Engineer: The target is a bacterial protein with an HxlR-type helix-turn-helix domain, and the binder is a nanobody.

Target sequence: MTKKLDYEYCKAAPMLEWMGNKWALVVLLKVSENEPVRFNELYRTIPAISEKVLSQVLRQLYTDGILDRQLYPDVPPRVEYSVSDFGKTLLPHVKALINWGRENFDQIMSNRQKNQN

Starting nanobody: QVQLVESGGGLVQAGGSLRLSCAASGRTSSIEAMGWFRQAQGKEREFVATIIWKDDSTYYTNSVKGRFTISRDDATNTVYLQMNSLKPEDTAIYYCAAIAVVGTGDGDHEYDVDYWGQGTQVTVSS

Backbone model:
Amino acid sequence: MTKKLDYEYCKAAPMLEWMGNKWALVVLLKVSENEPVRFNELYRTIPAISEKVLSQVLRQLYTDGILDRQLYPDVPPRVEYSVSDFGKTLLPHVKALINWGRENFDQIMSNRQKNQN
Amino acid sequence: QVQLVESGGGLVQAGGSLRLSCAASGRTSSIEAMGWFRQAQGKEREFVATIIWKDDSTYYTNSVKGRFTISRDDATNTVYLQMNSLKPEDTAIYYCAAIAVVGTGDGDHEYDVDYWGQGTQVTVSS
């Protein structure tokens, strides 16, 4: 990255890092819709995602404090994910961005077609 | 990645004892629990025992309570399953299992297990 980007956006870098995965926002939203949710339950809600990618995204979101992860010592043990209190402050922004994208899909595709050659 | 290596399986007479070991290597700092499952021929894999990393609490399936003891060595990331008063119905392949802060994805999703060992055979003869 250029030196200017480092100075102006350096504190946003952790967020920008995980947002580079196309599944990150989808996974976050699916957790919010199904919480508390186990890995296998979440995996079934996102048919196109691979197990490996889902694991990587969950780890990133948990590591950054956006998701909570709780081990319950049942017999057998189980692990559940939920959106943390911190992550709940992010959810409205993610929903707004996704809604804008959905609402403006046709315009984006029209503009793209018009400007491609 | 976490690698699990089991040892200690074998043939033992009913009423006897056997001790299984499972050593974890690799990115072991993410481990939250380790334990044992078993699979008898023709049956589904079933939970046997687990130990929770943060407080060493232990949990057992009912059929092994009082006979099996799970323990660990924190320094080596090794868990042990001491199996006493063995019965023919304990005959199975015993698999070491680990639950980690989001593993690399080779686990059995039904049990929330992130890593499995290759298994070690325990045979209890009457």
């Amino acid at each position: 990255m250029t030196k200017k980007l480092d100075y102006e956006y350096c504190k946003a870098a952790p967020m920008l890092e995980w947002m580079g995965n196309k599944w990150a926002l989808v996974v976050l939203l699916k957790v919010s819709e199904n919480e508390p949710v186990r890995f296998n339950e979440l995996y079934r809600t996102i048919p196109a995602i691979s197990e490996k990618v889902l694991s990587q995204v969950l780890r990133q979101l948990y590591t950054d404090g956006i998701l909570d992860r709780q081990l319950y010592p049942d017999v057998p043990p189980r692990v559940e994910y939920s959106v943390s209190d911190f992550g709940k402050t992010l959810l409205p922004h993610v929903k707004a961005l996704i809604n804008w994208g959905r609402e403006n899909f046709d315009q984006i595709m029209s503009n793209r077609q018009k400007n491609q050659n | 990645q976490v690698q699990l290596v089991e040892s200690g399986g074998g043939l033992v007479q009913a009423g006897g004892s056997l001790r299984l070991s499972c050593a974890a290597s690799g990115r072991t700092s993410s481990i939250e629990a380790m334990g044992w499952f078993r699979q008898a021929q023709g049956k589904e894999r079933e939970f046997v025992a687990t130990i929770i990393w943060k407080d060493d609490s232990t949990y057992y399936t009912n059929s092994v309570k009082g006979r099996f003891t799970i323990s660990r060595d924190d320094a080596t990331n090794t868990v042990y399953l001491q199996m006493n008063s063995l019965k023919p119905e304990d005959t199975a392949i015993y698999y070491c299992a680990a639950i980690a802060v989001v593993g690399t994805g080779d686990g059995d999703h039904e049990y929330d297990v992130d890593y499995w060992g290759q298994g070690t055979q325990v045979t209890v003869s009457s």

What does the site look like?

Analyst: Numbering each chain sequentially, the target offers a largely nonpolar stretch at L71, P73, V75, P76 and P77, and helical surfaces bearing F39, S55 and Y62. Its R38, R59 and R69 add positive charge. Every structure and binding effect we discuss is computed, not measured.

Engineer: Take the nanobody edits Y59W+I99D+H109N+D112Y. Y59 rests on target P73, I99 on target L71 and P77, and H109 on target F39, N40 and E51. D112 forms a salt bridge with target R38 and contacts R78 and V79.

Analyst: Predicted binding is much weaker, with no reliable binding pose. Putting charge against nonpolar residues and removing a salt bridge are both plausible causes, but their effects cannot be separated.

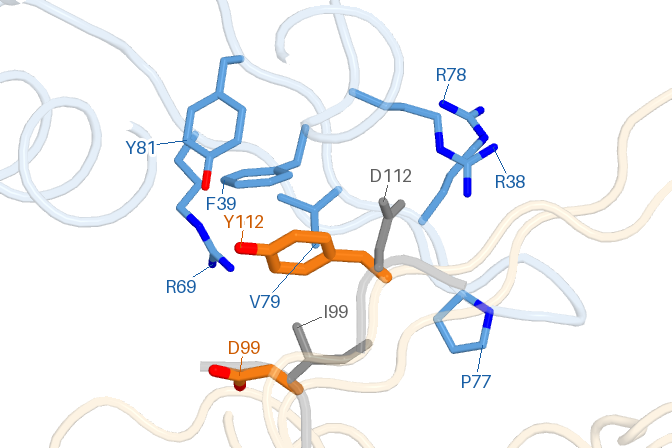
D112Y and I99D overlaid on the earlier pose near target R38, P77 and V79, with old side chains gray, new ones orange and target residues blue. These views use one predicted model apiece and draw its polar contacts as dashes; only those that persist from model to model count as bonds in the text.

Engineer: What about Y111F alone? Y111 only grazes target R38, P76 and P77.

Analyst: Predicted binding is about the same. Phenylalanine keeps those light contacts, suggesting the hydroxyl contributes little. The starting nanobody remains the working design.

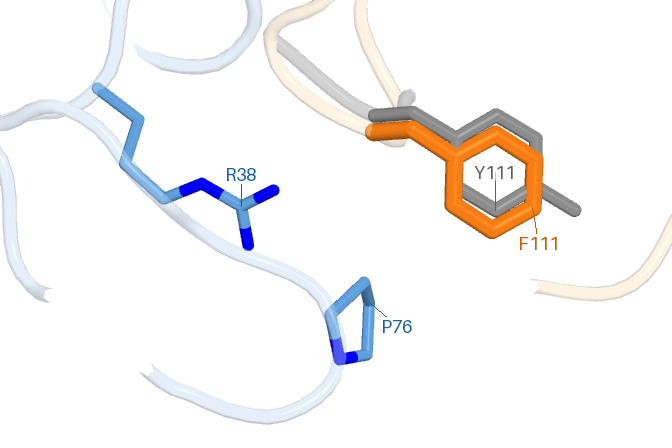
Y111F beside target R38 and P76.

Engineer: In V101P+D106S+D108Y, V101 lies against target Y62, while neither aspartate has a steady target partner. What happens?

Analyst: This mutant is expected to be a much weaker binder, and its placement is uncertain. Proline restricts the backbone and might distort the binder's CDR3 loop, though the other edits could contribute.

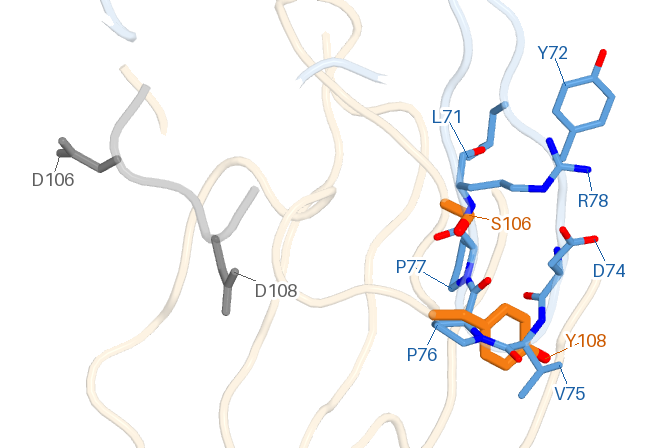
D108Y and D106S overlaid on the earlier pose, with target L71, Y72 and D74 through R78.

Engineer: And I99T+A100N+G105R? I99 touches target L71 and P77, the A100 backbone hydrogen-bonds to target R69, and G105 skims target E51 and S55.

Analyst: Much weaker binding is predicted, with no dependable picture of the new contacts. Threonine offers less nonpolar surface than isoleucine, and an extra arginine may suit this positively charged site poorly.

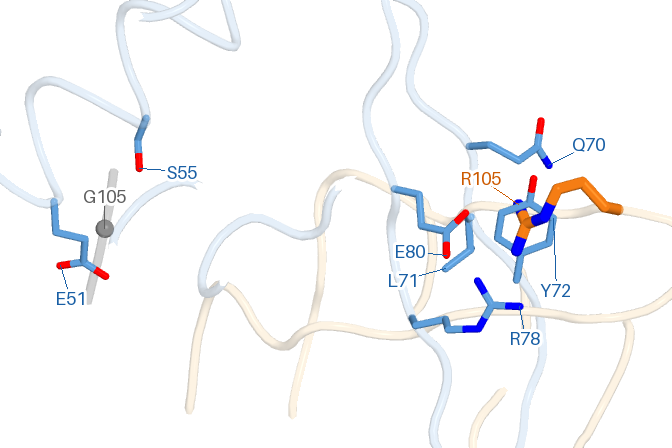
G105R overlaid on the earlier pose, with target residues including E51, S55 and L71.

Engineer: How does D106S+H109G fare? D106 has no lasting target contact, and H109 meets target F39, N40 and E51.

Analyst: Predicted binding is weaker, and the pose is unresolved. Glycine removes the side chain at 109 and loosens the backbone, either of which could account for the loss.

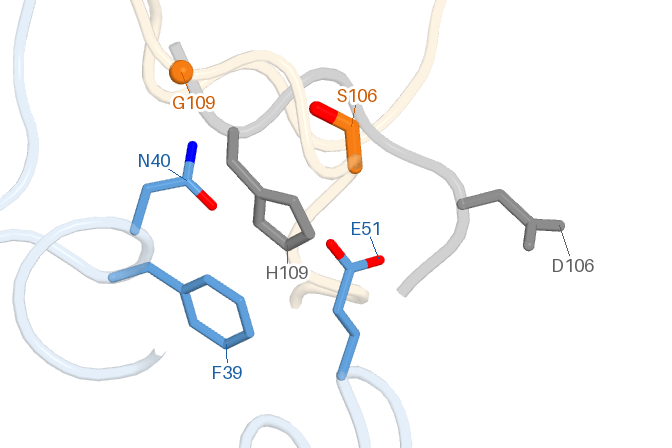
H109G and D106S with target F39, N40 and E51.

Engineer: E110M changes a residue whose backbone hydrogen-bonds to target R38. What follows?

Analyst: The mutant is expected to be a weaker binder and cannot be placed reliably. Methionine has the same backbone groups, so that bond alone does not explain it. Losing negative charge near the arginine might.

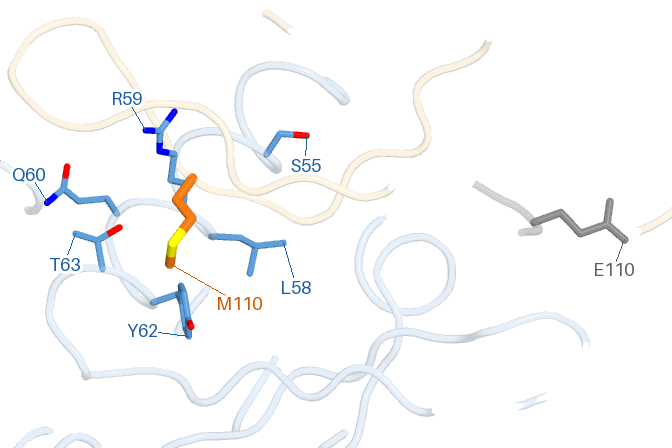
E110M overlaid on the earlier pose, with target residues including S55, R59 and Y62.

Engineer: Consider Y111M+D112S. Y111 brushes target R38, P76 and P77. D112 pairs with target R38, lies against R78 and V79, and hydrogen-bonds to the V79 backbone.

Analyst: Predicted binding is far weaker, and no clear pose emerges. Serine is shorter than aspartate and cannot form a salt bridge, making D112S the likelier cause, although losing the ring at 111 may also matter.

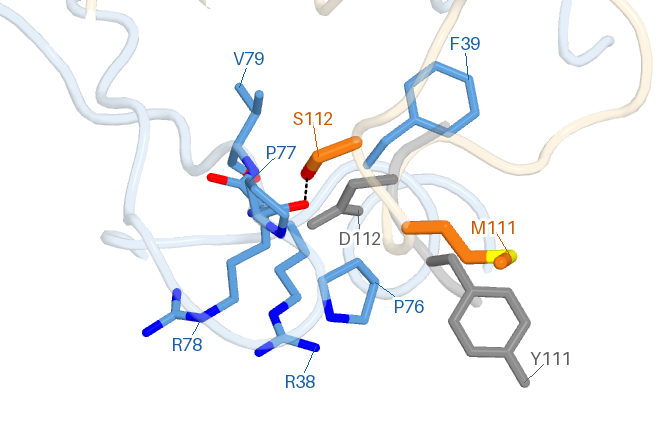
D112S and Y111M near target R38, P76, P77, R78 and V79.

Engineer: What of G103A+D106S? G103 lightly touches target S55, and D106 has no regular partner there.

Analyst: Predicted binding is essentially unchanged, so the working design is still the starting one. A103 gains a backbone hydrogen bond to target S55, while binder E110 loses its bond to target R38. The two may offset each other.

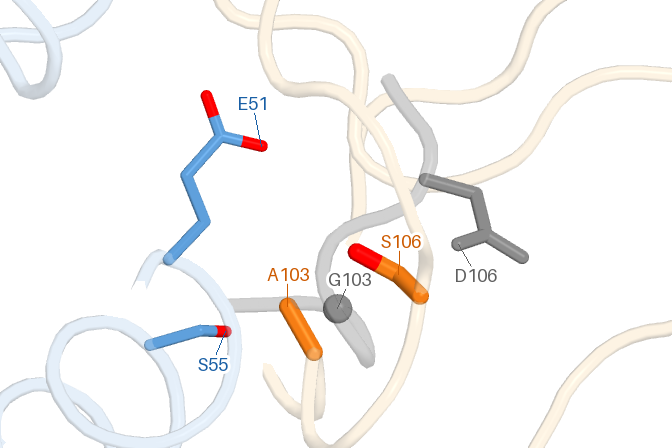
G103A and D106S with target E51 and S55.

Engineer: Now E32Q+V101D+T104Y. E32 forms a salt bridge with target R69, V101 sits against target Y62, and T104 just reaches target K52.

Analyst: A weaker binder is expected, with its contacts uncertain. Charge at 101 or bulk at 104 could disturb the fit. Glutamine also cannot keep the salt bridge, but this mutant does not show whether that matters.

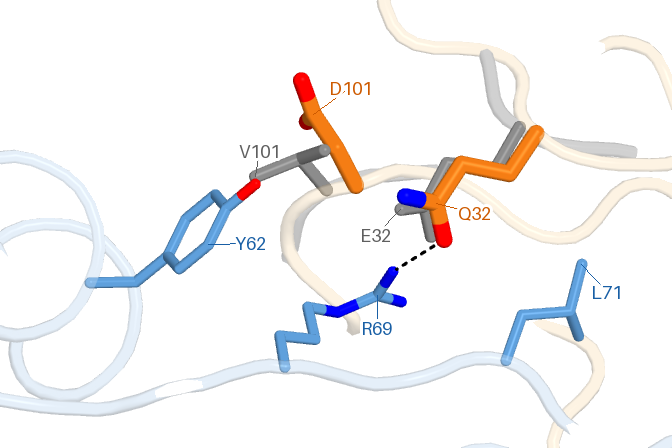
V101D and E32Q near target Y62, R69 and L71.

Engineer: How about Y59R+D106E? Binder Y59, in CDR2, rests on target P73, and D106 makes no steady target contact.

Analyst: Predicted binding is stronger, and this becomes the working design. The binder's new R59 lies along target P73 and V75 and hydrogen-bonds to the P73 backbone. Arginine suits that loop by combining a long nonpolar stem with a hydrogen-bonding tip. E106 still lacks a steady partner, so Y59R is the likelier contributor, though it is not isolated.

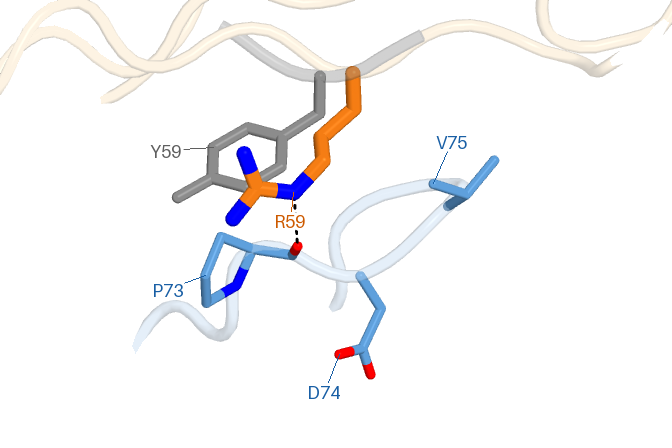
Y59R beside target P73, D74 and V75.

Engineer: What does Y111F do on this background? Y111 still grazes target R38, P76 and P77.

Analyst: It leaves predicted binding about level and is not kept. The same faint contacts persist, again suggesting a dispensable hydroxyl.

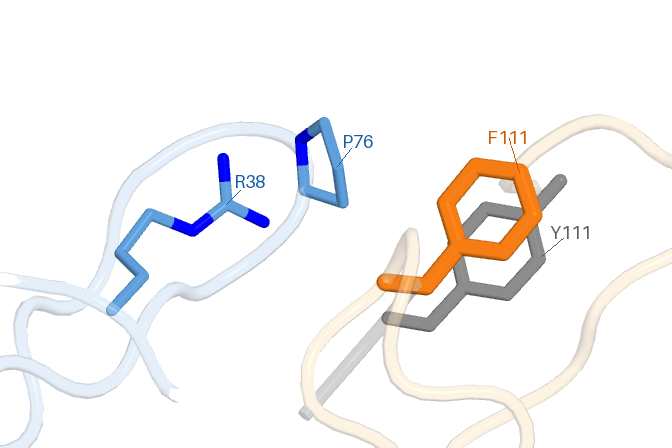
Y111F with target R38 and P76.

Engineer: Take A100G+V102I+Y111S. The A100 backbone bonds to target R69, V102 leans on target R59, and Y111 skims target R38, P76 and P77.

Analyst: This is expected to be a far weaker binder, with no trustworthy pose. Glycine's flexibility and the loss of the aromatic ring might leave CDR3 less well shaped, but the larger residue at 102 cannot be excluded.

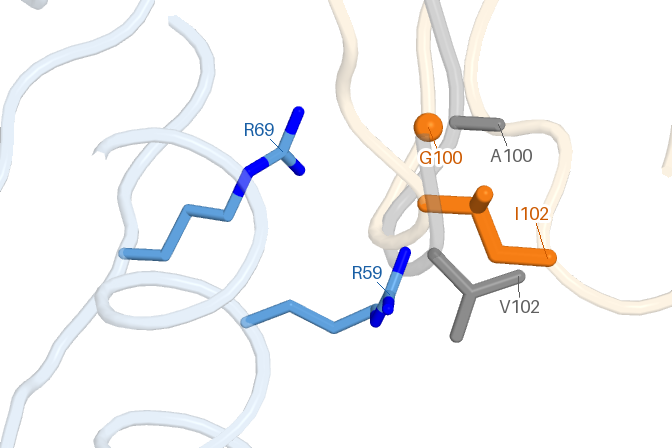
V102I and A100G overlaid on the earlier pose near target R59 and R69.

Engineer: And V102D alone, replacing the valine against target R59?

Analyst: Stronger binding is predicted, so V102D joins the working design. The aspartate makes only slight contact with target R59, so direct contacts do not explain the gain. Longer-range attraction to the positive site is a reasonable inference.

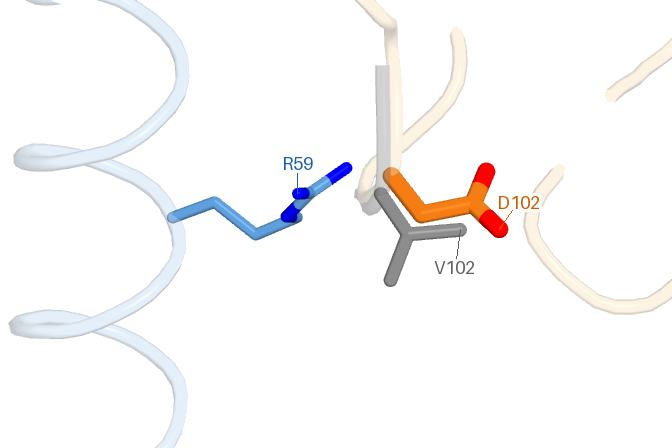
V102D beside target R59.

Engineer: Next is I52F+T104S+G105D+Y111F. I52 touches target L71 and P73, T104 brushes target S55, G105 has no steady partner, and Y111 grazes target R38, P76 and P77.

Analyst: The mutant is expected to be a stronger binder, and all four edits carry forward. F52 reaches target P77 as well as L71 and P73, and the S104 backbone hydrogen-bonds to target S55. D105 contacts target K52, hydrogen-bonds to Q56 and forms a salt bridge with target R59. F111 stays peripheral, and binder D114 loses a salt bridge to target R69. Broader nonpolar coverage and the new charge pair probably help, though no single edit can take the credit.

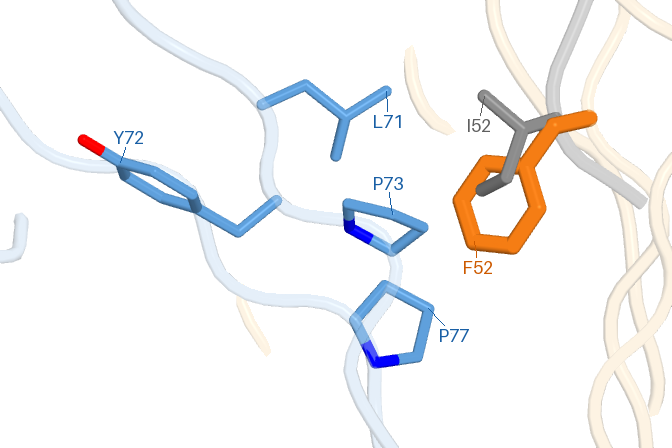
I52F with target L71, Y72, P73 and P77.

Engineer: What about E32Q+R59K+H109V? E32 pairs with target R69 and touches L71. Binder R59 lies along target P73 and V75, bonding to the P73 backbone. H109 meets target F39, and its backbone bonds to target N40.

Analyst: Predicted binding is stronger, making this the working design. V109 keeps the backbone bond and nestles against target F39, Y43 and E51. Q32 and K59 retain their nonpolar contacts but lose the salt bridge and hydrogen bond, respectively. Elsewhere, binder D102 replaces V101 against target Y62, F111 settles onto target P76, D105 loses its contact with target K52 and its bond to Q56, and binder R27 approaches the like-charged target R59. Valine's fit against the aromatic residues may outweigh the losses, but the edits are not separated.

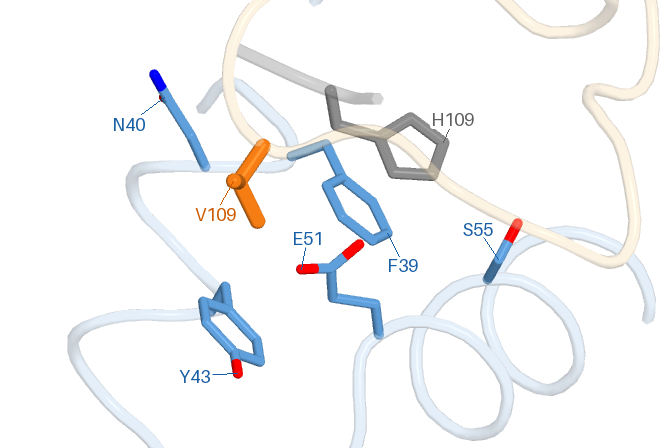
H109V with target F39, N40, Y43, E51 and S55.

Engineer: Consider F52V+G103R+S104T+G107F. F52 covers target L71, P73 and P77, G103 lightly touches target R59 and R69, and the S104 and G107 backbones both bond to target S55.

Analyst: Predicted binding is much weaker, with no settled pose. Valine would cover less surface, arginine would bring positive charge near two target arginines, and replacing G107 might disrupt the loop's shape. Any of these could contribute.

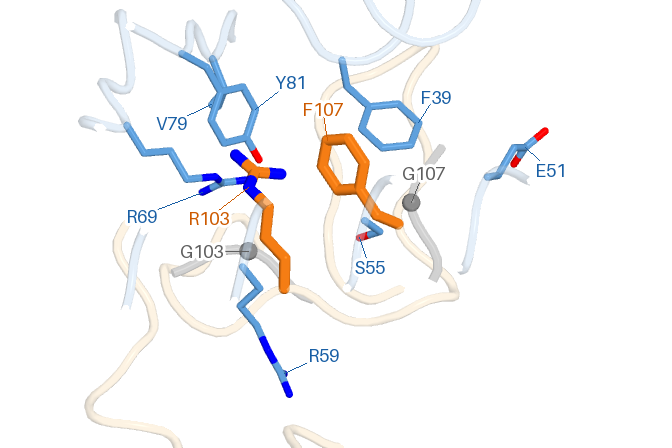
G103R and G107F overlaid on the earlier pose, with target residues including F39, S55, R59 and R69.

Engineer: How does A33Y+G107L+D112S fare? A33 just reaches target L71, the G107 backbone bonds to target S55, and D112 engages target R38, R78 and V79.

Analyst: A much weaker binder is expected, so the working design stands. The new contacts are uncertain. Every mutant replacing D112 has much weaker predicted binding, which suggests its interactions matter, although other edits always accompany it. Here, bulk at 33 or 107 could also interfere.

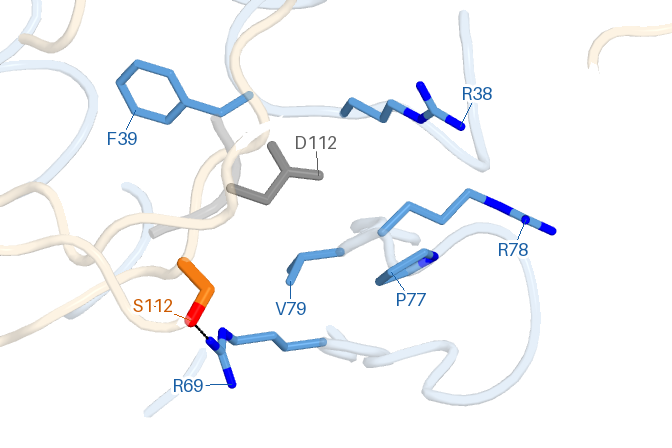
D112S with target residues including R38, R78 and V79.

Engineer: Which design comes out best overall?

Analyst: The one carrying E32Q+I52F+Y59K+V102D+T104S+G105D+D106E+H109V+Y111F relative to the start. Its predicted binding is far stronger, and its interface is modelled with confidence.

Final sequence: QVQLVESGGGLVQAGGSLRLSCAASGRTSSIQAMGWFRQAQGKEREFVATIFWKDDSTKYTNSVKGRFTISRDDATNTVYLQMNSLKPEDTAIYYCAAIAVDGSDEGDVEFDVDYWGQGTQVTVSS

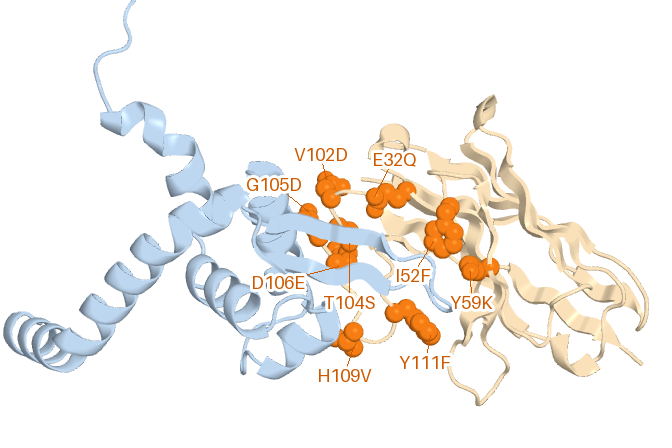
The whole final complex, with the target pale blue, the binder pale orange and side chains that differ from the start as orange spheres.

Engineer: What does this target want from a binder?

Analyst: The predictions favor nonpolar coverage of the target's L71 to P77 stretch, supplied by binder F47, T50, F52, I99 and F111, with a long arginine or lysine at binder position 59. Either tyrosine or phenylalanine serves at 111, and a compact valine at 109 appears to suit target F39 and Y43.

They also favor aspartates facing the target's arginines: binder D112 at target R38, D102 and D105 near target R59, and D114, which pairs with target R69 again in the final model. Among these, only V102D has an isolated benefit. The backbones of binder A100, S104, G107 and V109 add hydrogen bonds to target R69, S55 and N40, so CDR3's shape probably matters too.

The predictions argue against E110M and, less directly because those edits come in groups, against replacing D112, making 99 polar, losing the ring at 111, enlarging G107, or placing arginine at 103 or 105 beside an already positive site.